Mutating a minibinder against the RuvB C-terminal winged helix domain

A phenylalanine on a helix of the target, the RuvB C-terminal winged helix domain, stands out in this site because both the first and second helices of the starting 90-residue minibinder rest against it. All structures and outcomes here are computed predictions, untested by experiment.

Target sequence: MIDNRAYKLLKRIYKKGRLPLLEISQITGVDEAKQPSSITSALKREKFISIWDTDKVIDELGDREWGGYAITLEGRAYVEKRRRETRNFWVPYSITTLVALLSLVTSIAEHWGTIMSWFAS

Starting binder: SHAPILHIKFQITPLLVMYDIGKQYRELEERMEKAEEPSEEEREEFERERERIVQMNQQMQQMQAQVELIYFLITLKENNPELYEKIVLA

Folding the sequences together gives this model.
């Protein structure tokens, strides 16, 4: 489980597959290169994102530049599951509610004269 | 006849139930979002409660369809009794 802010970041990473540290820092409002934000740390703890390194080698040991974070298979599965759950509840809920509302409005309109006689006398 | 009161009351009840179902779902989502590192037991409990609320939503969809059918049949019987008998009694 992750909070709503962490989920919004995860969705942004999901959309592109990976995001650079600069873009993630702009989203979180924290310099992620110095210290990860709480929401980035939560995504890492749940294993929804992983470190993404660029192809650029930065030292003599062959270490690569830290590019940002990439979404994992677990992270993709979570986003897709949560979208399915949300759609599977709210779409039928909205349709049923709209049908009930339309039926009520139609009933009031069909019986308008009778209803008005209750108040006008 | 004064059947309009019963019909309107019959249409309001589903709206009140849908409001409650939507409230339960929002409250569940809020609890799930606030739960940090839930145990596997807690995750299973959230999923069971979610499934129950989804089933309630599906049952309301079926009940609303039945309400519309009942109203249609009442209207048909009043306006075209011959056709009503062919559909219901055939």
């Amino acid at each position: 489980m992750i909070d709503n802010r962490a989920y919004k970041l995860l969705k942004r990473i999901y959309k592109k597959g990976r995001l650079p540290l600069l873009e993630i820092s702009q989203i979180t409002g924290v310099d992620e290169a110095k210290q990860p934000s709480s929401i980035t740390s939560a995504l890492k703890r749940e294993k929804f994102i992983s470190i993404w390194d660029t192809d650029k080698v930065i030292d003599e040991l062959g270490d690569r530049e830290w590019g940002g974070y990439a979404i994992t298979l677990e992270g993709r599965a979570y986003v897709e599951k949560r979208r399915r759950e949300t759609r599977n509840f709210w779409v039928p809920y909205s349709i049923t509610t709209l049908v009930a509302l339309l039926s009520l409005v139609t009933s009031i309109a069909e019986h308008w004269g009778t209803i008005m006689s209750w108040f006008a006398s | 006849s004064h059947a309009p009161i019963l019909h309107i009351k019959f249409q309001i009840t589903p709206l009140l139930v849908m409001y409650d179902i939507g409230k339960q779902y929002r409250e569940l989502e809020e609890r799930m979002e606030k739960a940090e590192e839930p145990s596997e037991e807690e995750r299973e409990e959230f999923e069971r409660e979610r499934e129950r609320i989804v089933q309630m939503n599906q049952q309301m969809q079926q009940m609303q369809a039945q309400v519309e059918l009942i109203y249609f049949l009442i209207t048909l019987k009043e306006n075209n009794p011959e056709l009503y008998e062919k559909i219901v009694l055939a």

Each trial mutates the incumbent, the best binder so far, and is compared with it.

Trial 1, Ile21Asn+Phe46His+Arg50Leu, is predicted to weaken binding and is dropped. In the first helix, Ile21 lies against the target's Phe89 and Tyr93, whereas polar asparagine only grazes Phe89. In the second, His46 keeps the contact with target Met1, but Leu50 loses the salt bridge to Glu85. Either loss could contribute.

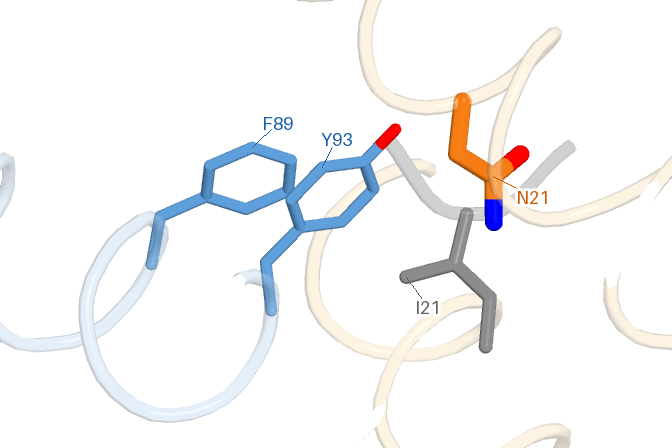
Ile21Asn beside target Phe89 and Tyr93, with the old side chain gray, the new one orange and target residues blue. Dashes in these pictures mark polar contacts in a single prediction; the text follows the consensus of the predictions, so the two can differ.

Trial 2, Met32Ile, leaves the ranking about level, so the incumbent stays. Both hydrophobic side chains reach from the first helix to the target's Met1.

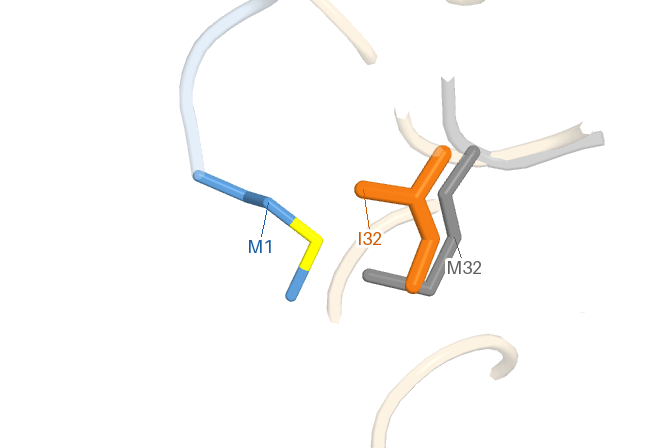
Met32Ile beside target Met1, with the old binder overlaid on the new pose.

Trial 3, Gln61Phe, is expected to enhance affinity and is carried forward. The glutamine, in the second helix, only brushes the target's Pro92 and Thr96. Phenylalanine settles against Pro92 and Ile95, probably covering a nonpolar patch that suits a ring better than an amide.

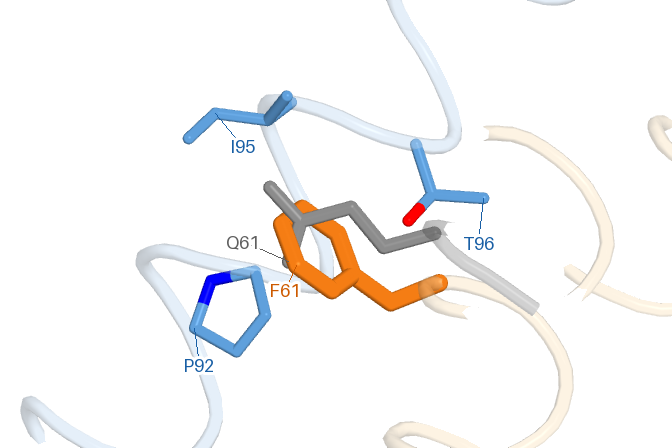
Gln61Phe with target Pro92, Ile95 and Thr96.

Trial 4, Pro4Trp+Pro14Leu+Arg50Asn, ranks higher and becomes the incumbent. Pro4 meets the target's His111 and Thr114, and tryptophan extends that reach to Ile115 and Trp118. Leu14 rests on target Thr96, where proline had only skimmed Ala100. Arg50 by now scarcely meets target Glu85, and asparagine finds no steady partner. Added nonpolar contact and the removal of prolines from the first helix may both help, but their effects cannot be separated.

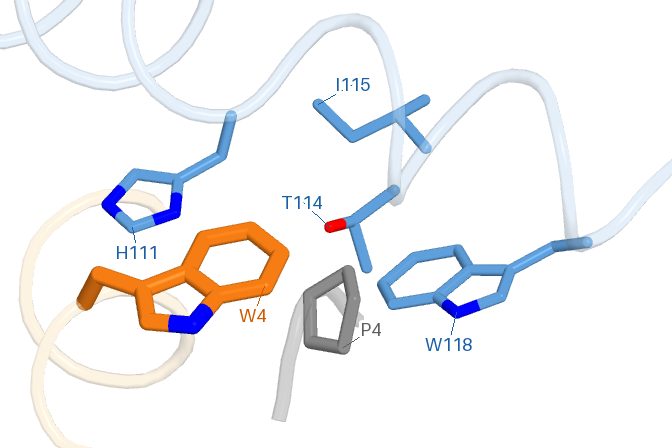
Pro4Trp with target His111, Thr114, Ile115 and Trp118, the old binder overlaid on the new pose.

Trial 5, Glu37Asp, is predicted to strengthen binding and is kept. In the loop between the first two helices, glutamate makes only glancing contact with the target's Asp3, Ser38 and Arg45, while aspartate forms a salt bridge to Arg45. Binder Glu29 and Met32 also gain hydrogen bonds to target Asn4, and binder Pro38 meets Asp3, suggesting that the shorter acid seats this whole region better.

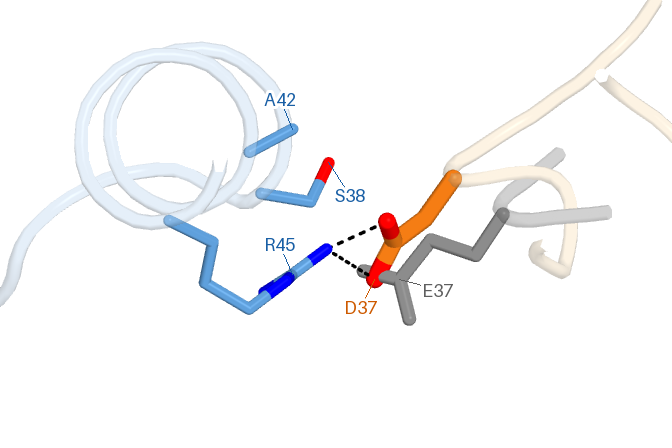
Glu37Asp with target Ser38, Ala42 and Arg45.

Trial 6, Trp4Ser+Met32Gly+Gln64Leu, ranks far lower and is discarded. Serine gives up the tryptophan's patch, retaining only a light touch on target His111. Glycine loses the packing on target Met1 and Asn4 and the backbone hydrogen bond to Asn4. In the second helix, Leu64 meets target Thr96 and Val99 as glutamine did, so the two truncations are the likelier causes.

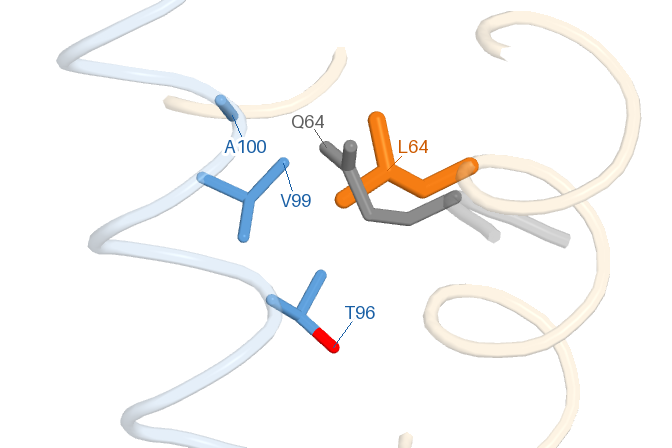
Gln64Leu with target Thr96, Val99 and Ala100.

Trial 7, Tyr25Phe, is expected to reduce affinity sharply, and tyrosine stays. Either ring in this first-helix position lies against the target's Phe89 and Trp90, so the local contacts do not explain the drop. Farther away, the hydrogen bonds to target Asn4 and the salt bridge to Arg45 disappear, which may reflect a shifted pose.

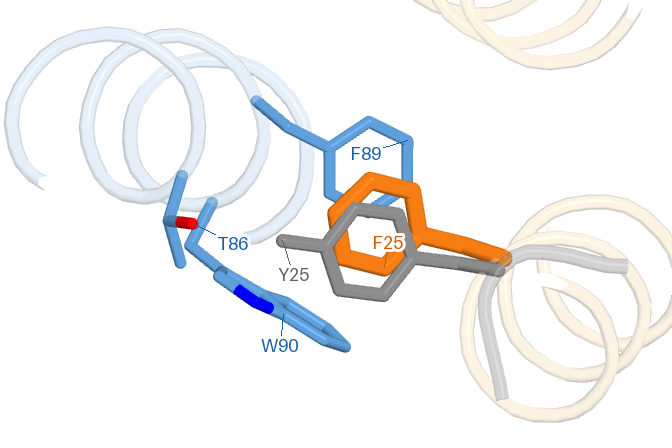
Tyr25Phe with target Thr86, Phe89 and Trp90.

In trial 8, Arg43Phe+Phe61Gln+Tyr71Glu, predicted binding weakens greatly and the incumbent stands. All three sit in the second helix. Phe43 still touches target Met1 but loses arginine's backbone hydrogen bond there, its contact with Ile2 and its salt bridge to Glu46. Gln61 leaves target Pro92 and Ile95 for Thr96, undoing the favorable change of trial 3. Glu71 gains a hydrogen bond to target Ser107 but brings a like charge near Glu110. Each may carry part of the cost.

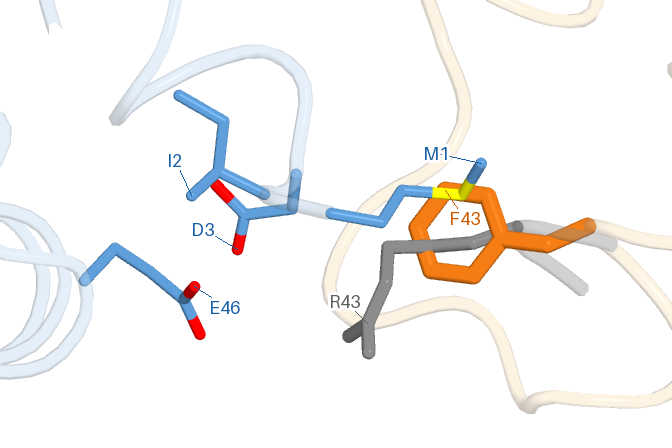
Arg43Phe with target Met1, Ile2, Asp3 and Glu46.

Trial 9, Gln11Leu+Tyr25Trp+Glu47Asp, ranks about the same and is not adopted. In the first helix, Leu11 covers the target's Ala100, Ser103 and Leu104 just as glutamine does, and Trp25 adds Thr86 to the Phe89 and Trp90 contacts. In the second, Asp47 loses the salt bridge to target Lys81, but escapes the like charge of Glu85 and hydrogen bonds to the Met1 backbone. Gains and losses may cancel.

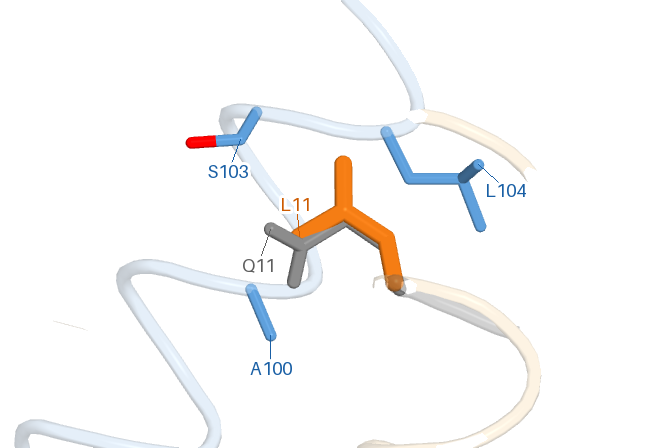
Gln11Leu with target Ala100, Ser103 and Leu104.

Trial 10, Leu14Phe+Met32Phe+Asn57Arg, brings a large reduction in expected affinity and is set aside. Phe14 keeps leucine's contacts with target Thr96 and Ala100. Arg57, in the second helix, retains target Phe89 and Tyr93 while adding Pro92 and the Asn88 backbone. Phe32 holds target Met1 but loses Asn4, and binder Asp37 parts from Arg45. The bulkier side chains may displace the binder, though no single one can be blamed.

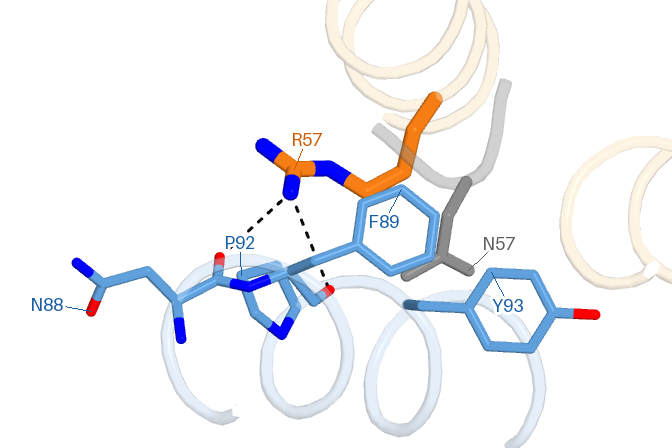
Asn57Arg with target Asn88, Phe89, Pro92 and Tyr93.

Trial 11, Phe61Val, ranks lower, so phenylalanine remains. Valine touches the target's Pro92 but falls short of Ile95. Taken with the glutamine results, this suggests that the position needs reach as well as hydrophobicity.

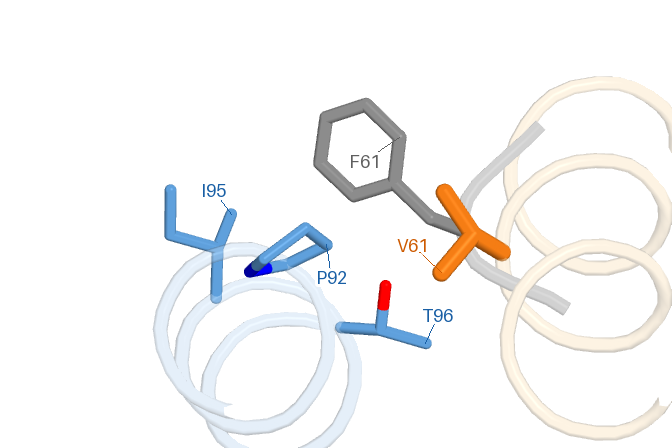
Phe61Val with target Pro92, Ile95 and Thr96.

Trial 12, Leu89Gly, leaves predicted binding essentially unchanged and is not kept. This position is in the binder's third helix, where neither residue has lasting contact with the target.

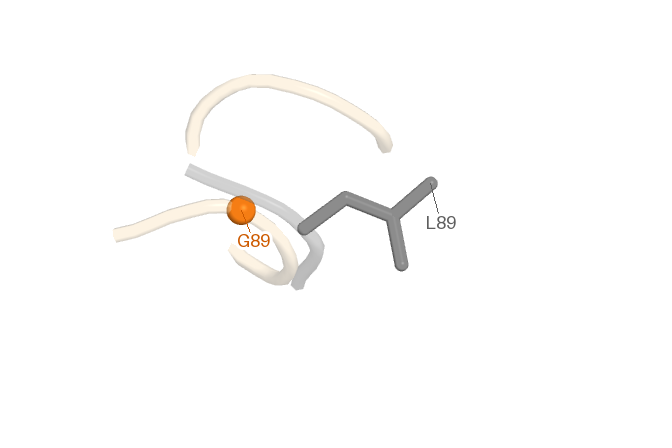
Leu89Gly, with no target residue near enough to draw.

Trial 13, Arg43Lys, is predicted to weaken binding and is rejected. Lysine keeps the charge and still engages the target's Met1, but loses Ile2 and the salt bridge to Glu46. Arginine's longer, branched end probably spans these partners better.

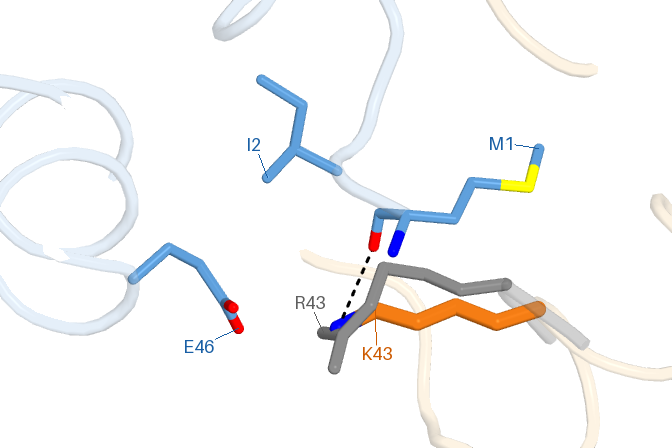
Arg43Lys with target Met1, Ile2 and Glu46.

With Ala35Glu, trial 14 ranks lower and the incumbent holds. The loop alanine lightly touches target Asp3, while glutamate has no stable partner. The hydrogen bonds to target Asn4 and binder Pro38's contact with Asp3 are lost, perhaps because a larger, acidic residue unsettles the loop.

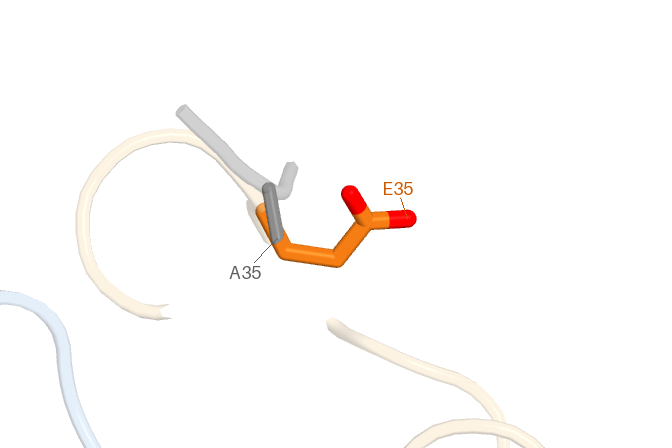
Ala35Glu, with the old binder overlaid on the new pose and no target residue near enough to draw.

Trial 15, Glu36Tyr, is expected to reduce affinity and is dropped. Both residues merely graze target Arg5 from the loop, so the cost seems indirect. Binder Glu33 takes up target Asn4, but Glu29 and Met32 lose their hydrogen bonds to it, and binder Pro38 leaves Asp3.

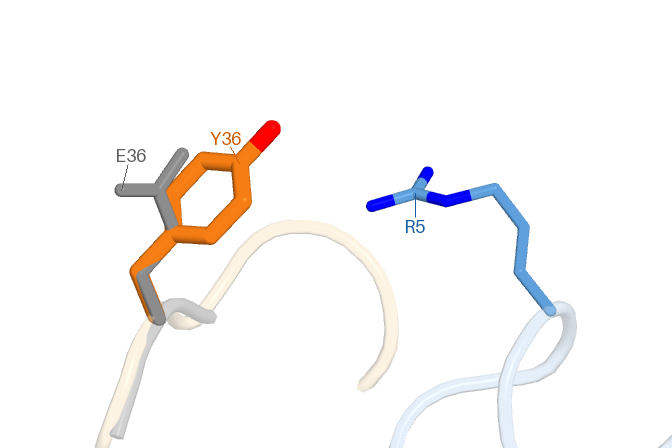
Glu36Tyr beside target Arg5, with the old binder overlaid on the new pose.

Trial 16, Tyr71His, roughly ties with the incumbent, which stays. Tyrosine only skirts the target's Ser107 and His111, so little seems lost when histidine makes no steady contact.

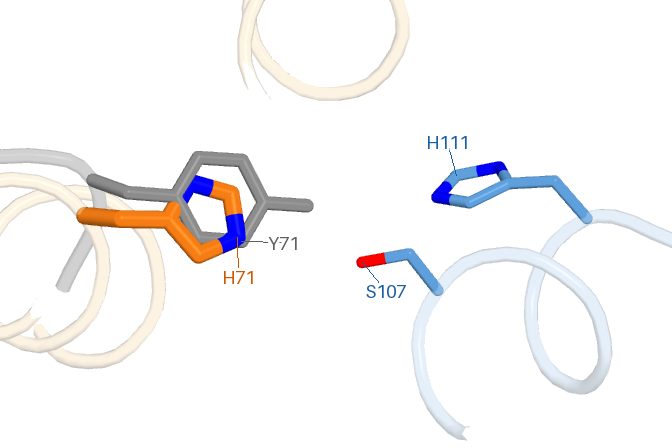
Tyr71His with target Ser107 and His111.

Trial 17, Trp4Phe, has little effect on expected affinity, and tryptophan is retained. The smaller ring loses target Ile115 but keeps His111, Thr114 and Trp118, which appears to be enough.

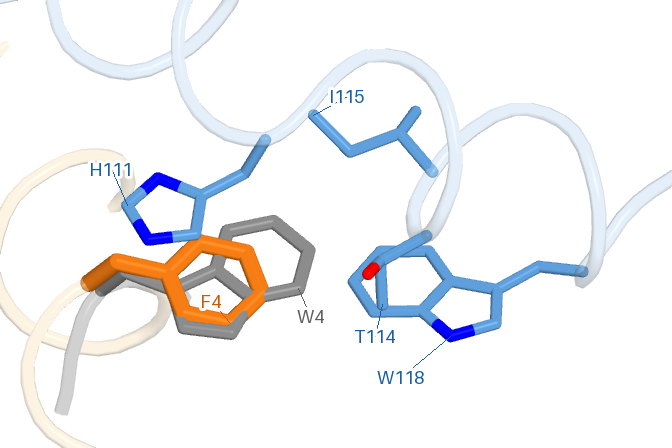
Trp4Phe with target His111, Thr114, Ile115 and Trp118.

The best design overall comes from trial 5. It carries Pro4Trp+Pro14Leu+Glu37Asp+Arg50Asn+Gln61Phe, ranks far higher than the start and has a confidently predicted interface.

Final binder: SHAWILHIKFQITLLLVMYDIGKQYRELEERMEKAEDPSEEEREEFERENERIVQMNQQMFQMQAQVELIYFLITLKENNPELYEKIVLA

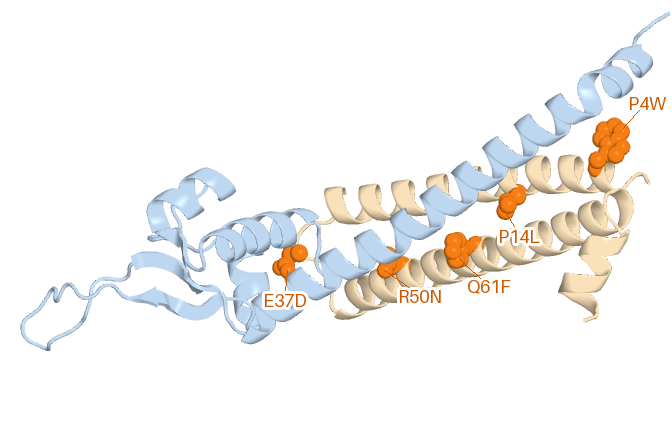
The final complex, with the target pale blue, the binder pale orange and side chains that differ from the start as orange spheres.

Against this target, the predictions favor a binder that covers the largely nonpolar helical surface from Phe89 to Trp118. The clearest preference is for a large hydrophobic side chain at binder position 61, where phenylalanine reaches target Pro92 and Ile95. Tryptophan and phenylalanine serve about equally at position 4, and leucine at 14 belongs to a favored combination. Binder Ile8, Leu15, Met18, Ile21, Tyr25 and Asn57 line the same surface, while positions 71 and 89 tolerate the mutations tried singly.

Around the target's N-terminus, the predictions favor a precise polar fit: binder Asp37 paired with target Arg45, binder Arg43 with target Glu46, and the end of the first helix hydrogen bonded to target Asn4. They argue against shrinking position 61, putting larger residues at loop positions 35 and 36, and assuming that conservative swaps such as Tyr25Phe or Arg43Lys are harmless.